The target is the putative MetA-pathway of phenol degradation protein from Roseivirga pacifica.

Target sequence: MRRTYLFIISLCLSSLLLKAQDGPKINTDRPSASESAYLLRKGDFQIETGFLYAEFNEELLGSDNIKIQAITLNSTALRYGVSDKFELKLTQGLNKVRVNYGDGRITSDVQVVPTLIGFKANIVELGESNTQLSFQGMVGGDLFMEDGEFGQADLRLMIDQVIADNFSVGGNVAARVLNGFEDTGFAYSVYGAASLSNAAGLYLEFFGSLFGDDAFLPDSHEIDAGFTYAINPTMQVDAMVGFGLSEFANDFTFGFGFSALIPHK

Starting nanobody, numbered sequentially along its chain: EVQLVESGGGLVQPGGSLRLSCAASGKTYYFPLSSWVRQAPGKGLEWIGRIDFDGITDYNPSLKSLVTISRDNSKNTLYLQMNSLRAEDTATYYCARLAVYPPFRLYWGQGTTVTVSS

Every structure described here, and every gain, loss or tie, is a computational estimate rather than a measurement.

Quick sanity check on L33K/D54L/V100I/F104S in the binder: gain, loss, or wash?

Prediction: Loss. In the starting design, binder L33 in CDR1 rests on target L61 and V99, while D54 in CDR2 grazes target T107. In CDR3, V100 meets target V97 and Q111, and F104 covers target I68, A70 and V97. The variant cannot be placed reliably, so its contacts are unknown. Putting lysine and serine against nonpolar surfaces may be costly, but no single replacement can be blamed. The starting design remains the baseline.

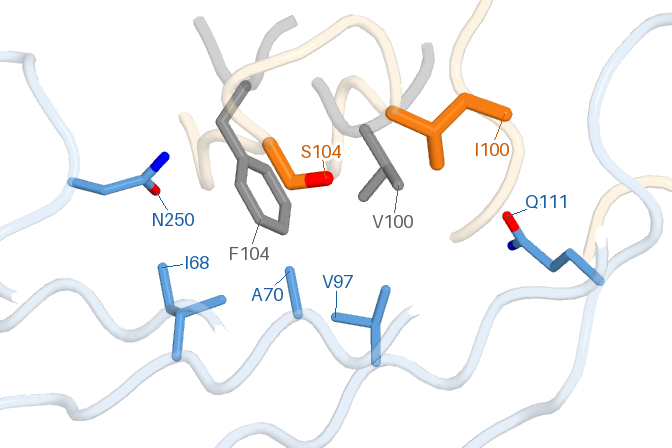
Binder F104S and V100I are shown near target I68, A70, V97 and Q111, with old side chains gray, new ones orange and target residues blue. Here and below, any dashes link polar atoms that lie close in one sampled model; the text goes by what most predictions agree on, which may be fewer bonds.

How would I56L change the interaction with the target?

Prediction: It would strengthen it. Isoleucine at this CDR2 position only brushes target R105 and T107, whereas leucine settles against target Y101 and R105. The two are the same size, so branching farther from the backbone probably gives a better fit against the tyrosine ring and the arginine side chain. I56L joins the baseline.

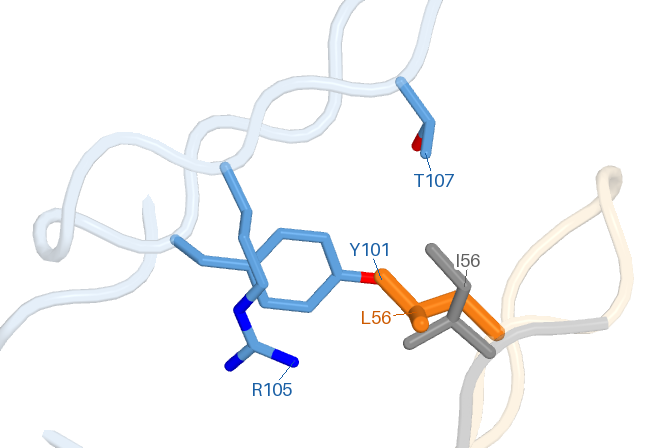
Binder I56L is shown with target Y101, R105 and T107.

What does R50H do to affinity for the target?

Prediction: Leaves it about unchanged. Binder R50 in CDR2 lies against target I66 and Y101, with its positive charge near target R105. The shorter, mostly neutral histidine avoids that repulsion and keeps the tyrosine contact, but no longer reaches I66. These effects may cancel. The baseline keeps R50.

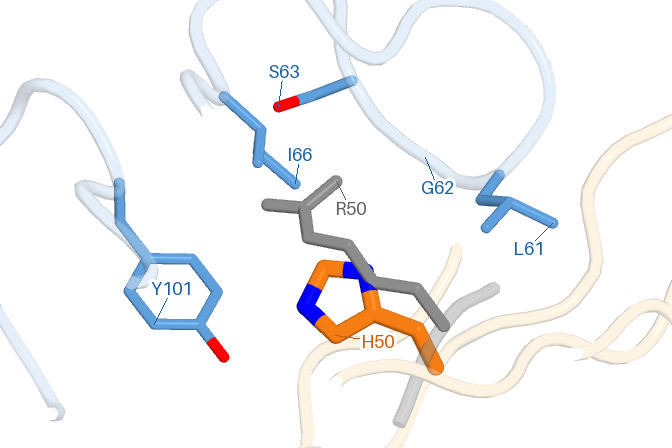
Binder R50H is shown with target L61, I66 and Y101.

Does D52N/V100I/R105W/L106T damage binding to the target?

Prediction: It does; modelled binding suffers. Binder N52 preserves the hydrogen bonds to target Y101 and T107, and I100 still touches target V97. Farther along CDR3, R105W exchanges a hydrogen bond to target S209 and contact with F211 for contact with P218, also removing a like charge near target R176. L106T gives up target L60 and F248 for a hydrogen bond to E58, and binder W108 leaves target F216. Lost nonpolar contact could contribute, but the replacements cannot be judged separately. None is kept.

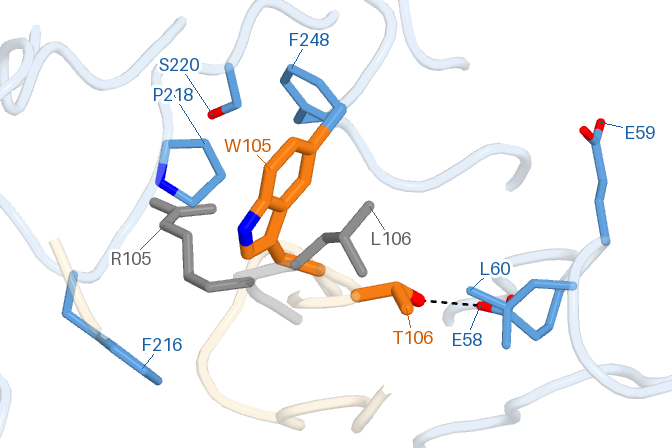
Binder L106T and R105W are shown with target E58, L60, P218 and F248.

Is Y107I a gain, a loss, or a wash?

Prediction: A wash. Contact at this CDR3 position moves from target L217 to neighbouring F216, while binder W108 loses its own contact with F216. One hydrophobic arrangement seems about as good as the other, and Y107 stays.

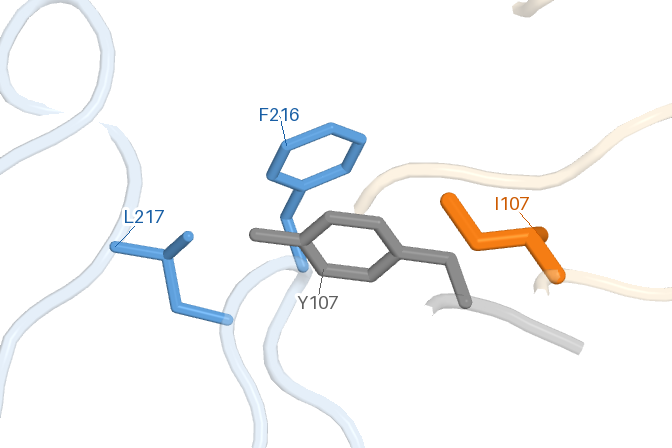
Binder Y107I is shown with target F216 and L217.

How would F104R alter the interaction with the target?

Prediction: It would strengthen it. In the baseline, this CDR3 phenylalanine sits on target I68, Q69 and A70. Arginine reaches a different patch, lying against target F56 and F248, forming a salt bridge with E58 and hydrogen bonding to the backbone of A249. A long side chain with a charged tip plausibly suits this mix of rings and polar groups.

Elsewhere, binder F53 gains target V99 and binder Y101 gains target N95, although binder Y107 leaves target L217 and binder E1 approaches the like-charged target D183. The baseline now carries I56L/F104R.

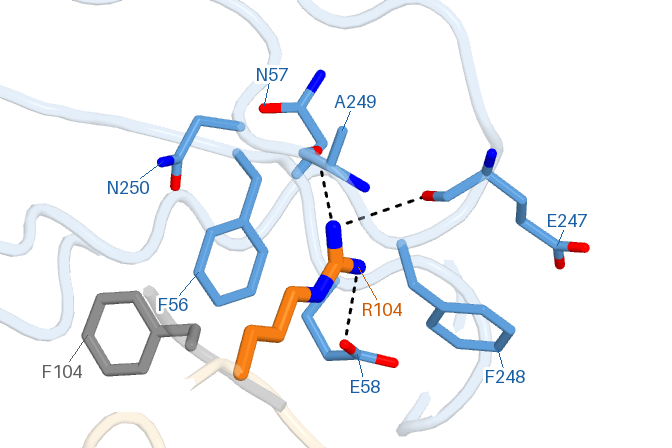
Binder F104R is shown with target F56, E58, F248 and A249.

Can you tell what L106D does to affinity?

Prediction: It leaves it much the same. This CDR3 replacement gives up contact with target L60 and puts a negative charge beside target E58, while binder P103 loses target L178. That looks unfavorable, but a new hydrogen bond from binder R104 to the backbone of target N57 may compensate. The baseline is unchanged.

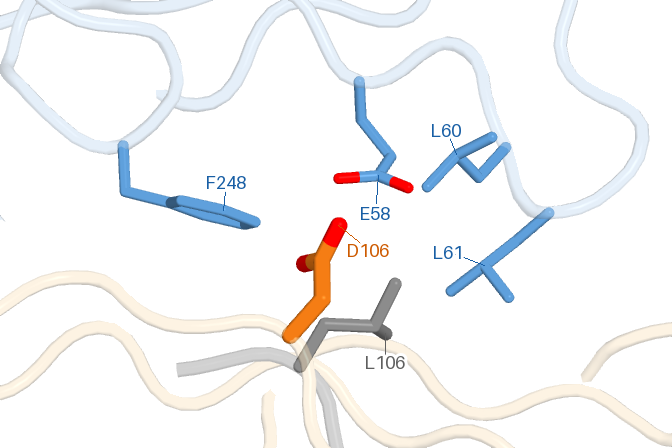
Binder L106D is shown with target E58, L60, L61 and F248.

Does Y101N harm binding to the target?

Prediction: It doesn't; computed binding is stable. The binder's CDR3 tyrosine lies across target A70, N95 and V97, whereas the smaller asparagine only skims N95 and Q111. Binder E1 also moves away from the like charge of target D183. The ring apparently contributes less than its contacts suggest. The baseline stays as it is.

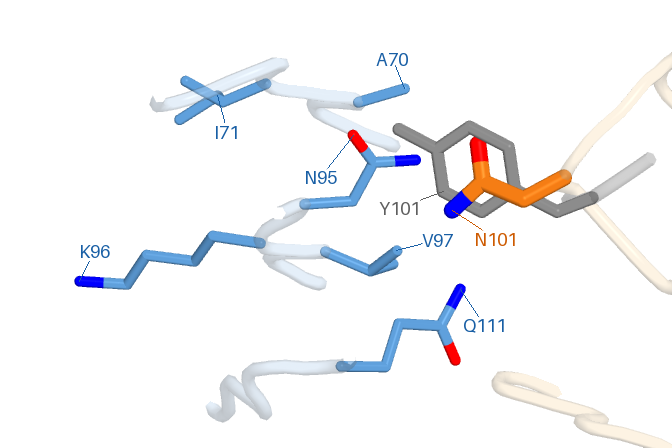
Binder Y101N is shown with target A70, N95, V97 and Q111.

Quick check on D54T/Y101W/R104Q/R105Y: gain, loss, or wash?

Prediction: Wash. Binder T54 stays on target T107, W101 adds target K96 to the tyrosine's contacts, and Y105 extends from target L217 to P218 as well. Binder Q104 loses the salt bridge to target E58 and contact with F248, but retains F56 and the A249 backbone and hydrogen bonds to N250.

Binder Y29 gains target N179, while binder F53 and P103 lose target V99 and L178, respectively. The salt bridge seems dispensable in this combination, though the other replacements could mask its loss. None is carried forward.

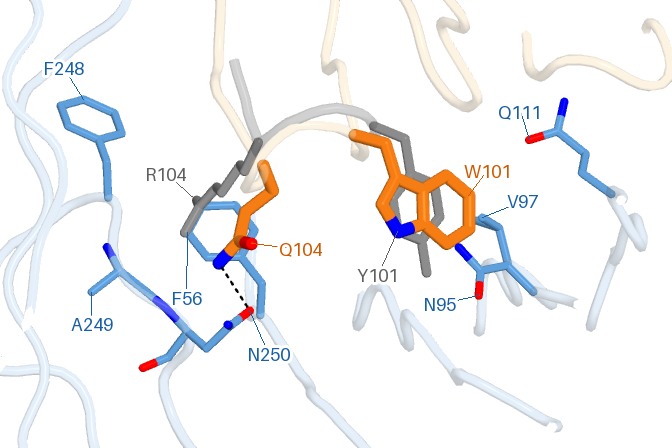
Binder Y101W and R104Q are shown with target F56, N95, V97, A249 and N250.

How would Y29W change the interaction with the target?

Prediction: It likely wouldn't change it. Binder Y29 in CDR1 leans on target F150, and the larger tryptophan also reaches target M145. The extra nonpolar contact brings no clear predicted benefit, so the baseline keeps Y29.

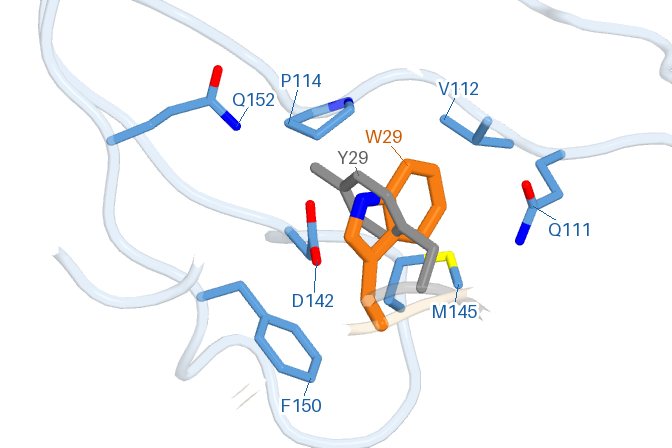
Binder Y29W is shown with target M145 and F150.

What does R105T do to affinity for the target?

Prediction: Leaves it about unchanged. Both arginine and threonine at this CDR3 position touch target L217, suggesting that neither length nor positive charge is needed here. Binder L98 gains target E58, binder Y107 regains target L217, and binder E1 moves away from target D183, all with little net effect. The baseline holds.

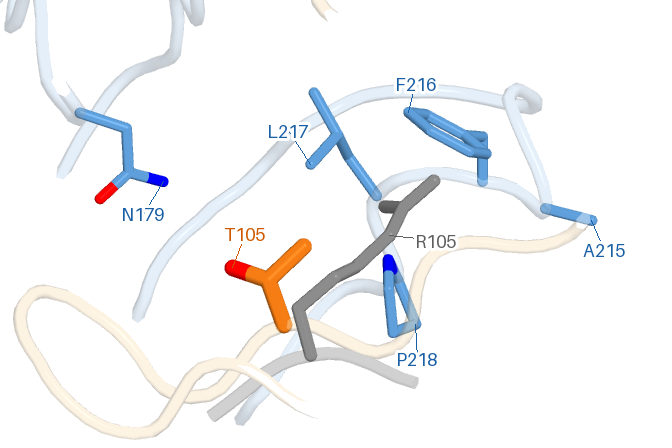
Binder R105T is shown with target F216, L217 and P218.

Would you expect L106M to damage binding?

Prediction: It doesn't; modelled binding holds steady. Leucine touches target L60, while flexible methionine spreads over E58, L60 and L61. Binder L33 also picks up target V99. Since aspartate is tolerated here too, position 106 appears to be permissive. Methionine is not adopted.

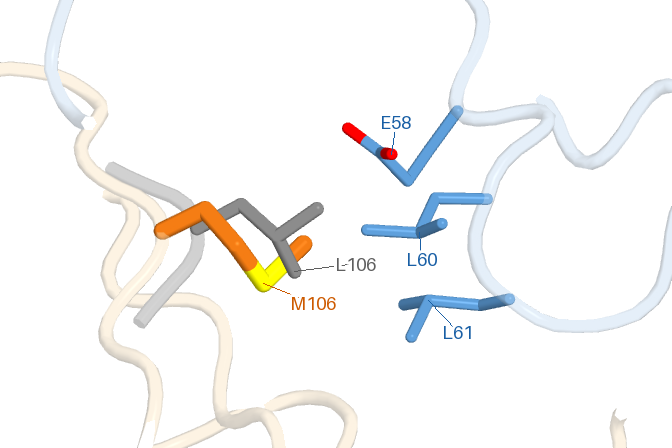
Binder L106M is shown with target E58, L60 and L61.

Gain, loss, or wash for L33Q/L56H/D58N/P103D?

Prediction: Loss. Binder Q33 keeps target I66 but trades L61 for L60, and H56 keeps target R105 but loses target Y101. D58N removes the CDR2 salt bridge to target R105, leaving no lasting contact, and P103D in CDR3 barely reaches target L178, where proline rests.

The whole binder shifts. Its Y30 leaves target Q111 and gains V99 and T107, its P32 loses target V97, and its E1 lies near target E182 instead of D183. Weaker hydrophobic contact and the missing salt bridge are plausible causes, though neither is tested alone. The baseline is retained.

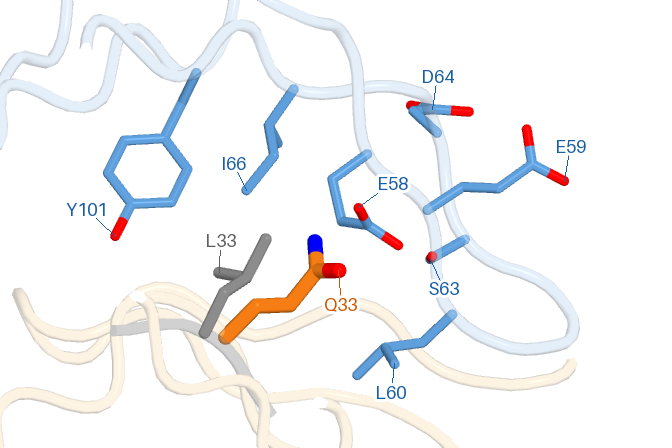
Binder L33Q is shown with target E58, L60 and I66.

How would D52M affect the interaction with the target?

Prediction: It would weaken it greatly. Binder D52 in CDR2 hydrogen bonds to target Y101 and T107 and nestles against the latter. Methionine is bulkier and a poor partner for those hydroxyl groups. No dependable bound arrangement emerges for the variant, so this explanation is inferred from the aspartate's contacts. D52 stays.

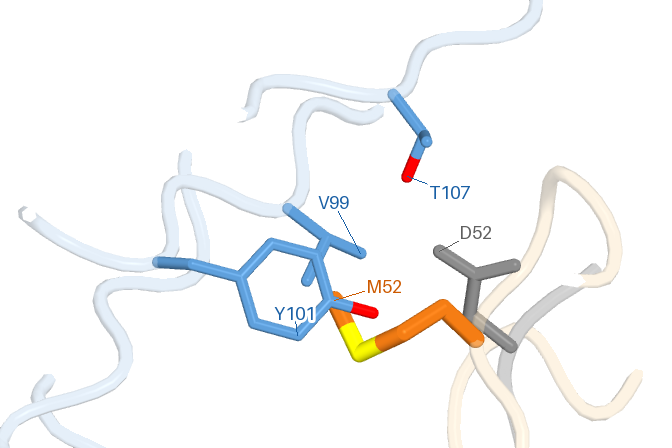
Binder D52M is laid onto the baseline's pose, beside target V99, Y101 and T107.

What does D54A/Y101N/R105T/L106D do to affinity?

Prediction: Raises it. Binder A54 keeps contact with target T107 without the charge. Binder N101 withdraws from target A70, N95 and V97 and only brushes Q111 and N179. Binder T105 trades target L217 for P218 and a hydrogen bond to the F216 backbone, while D106 leaves target L60 and sits near the like-charged E58.

Elsewhere, binder Y29 now hydrogen bonds to target N179 and D183, and binder E1 moves clear of D183, though binder V100 and P103 lose target V97 and L178. The new hydrogen bonds may explain the gain. Each of the three CDR3 replacements is neutral alone, and D54A is not tested alone, so the benefit could come from alanine or from the combination. All four enter the baseline.

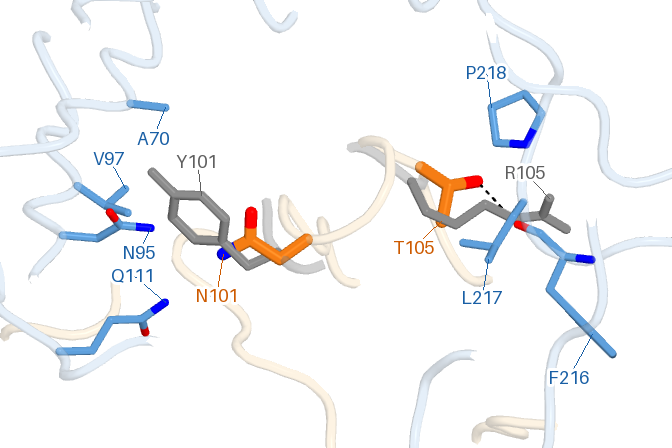
Binder R105T and Y101N are shown with target N95, V97, Q111, F216 and P218.

Does K27F damage binding to the target?

Prediction: It doesn't; binding is expected to be stable. Binder K27 in CDR1 hardly engages the acidic target residues D147 and E149, so there is probably little attraction to lose. Phenylalanine finds target F150, while binder R50 loses contact with target Y101. The baseline keeps K27.

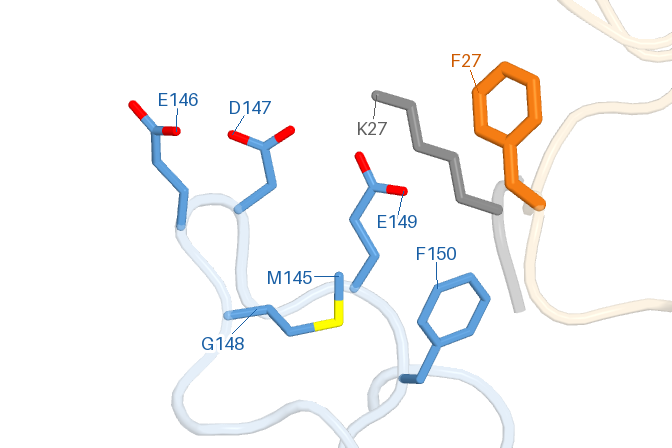
Binder K27F is shown with target D147, E149 and F150.

The best design in the series carries D54A/I56L/Y101N/F104R/R105T/L106D. It is predicted to bind far better than the starting design, and its interface is modelled with confidence.

Its sequence is: EVQLVESGGGLVQPGGSLRLSCAASGKTYYFPLSSWVRQAPGKGLEWIGRIDFAGLTDYNPSLKSLVTISRDNSKNTLYLQMNSLRAEDTATYYCARLAVNPPRTDYWGQGTTVTVSS

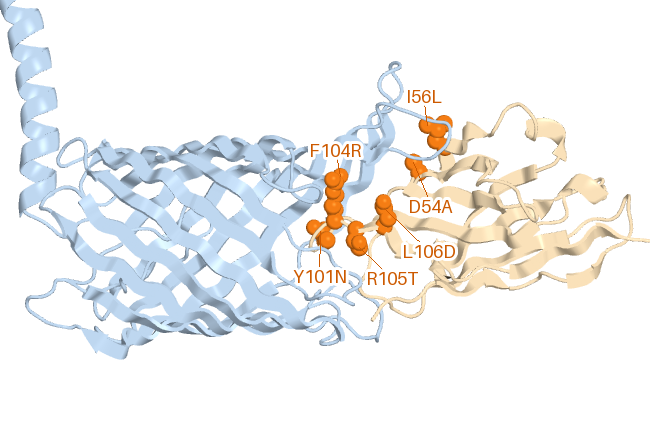
The whole final complex is shown with the target pale blue, the binder pale orange and the side chains that differ from the start as orange spheres.

Against this target, the predictions favor a CDR2 closely matched to target Y101, R105 and T107. That means a short hydrogen-bonding side chain at binder position 52, as aspartate provides, and leucine rather than isoleucine at 56. Binder D58 adds a salt bridge, though its value is not isolated. Around them, binder Y30, P32, L33, W47 and F53 supply rings and nonpolar side chains for the surface formed by target L61, I66, V97 and V99.

In CDR3, the predictions favor arginine over phenylalanine at 104, apparently as a long polar side chain that lies on target F56 and F248 and reaches the nearby backbone. In the final model it bonds to the backbone of target E247, and the E58 salt bridge is absent. Binder A54, N101, T105 and D106 are favored as a set, accompanied by hydrogen bonds from binder Y29 to target N179 and D183.

The single replacements tried at binder positions 27, 29, 50, 101, 105, 106 and 107 make little predicted difference, even when they add contact. The clearest thing to avoid is a bulky nonpolar residue such as methionine at 52. Polar residues at 33 and isoleucine at 100 also deserve caution, with less certainty, because they appear only in losing combinations.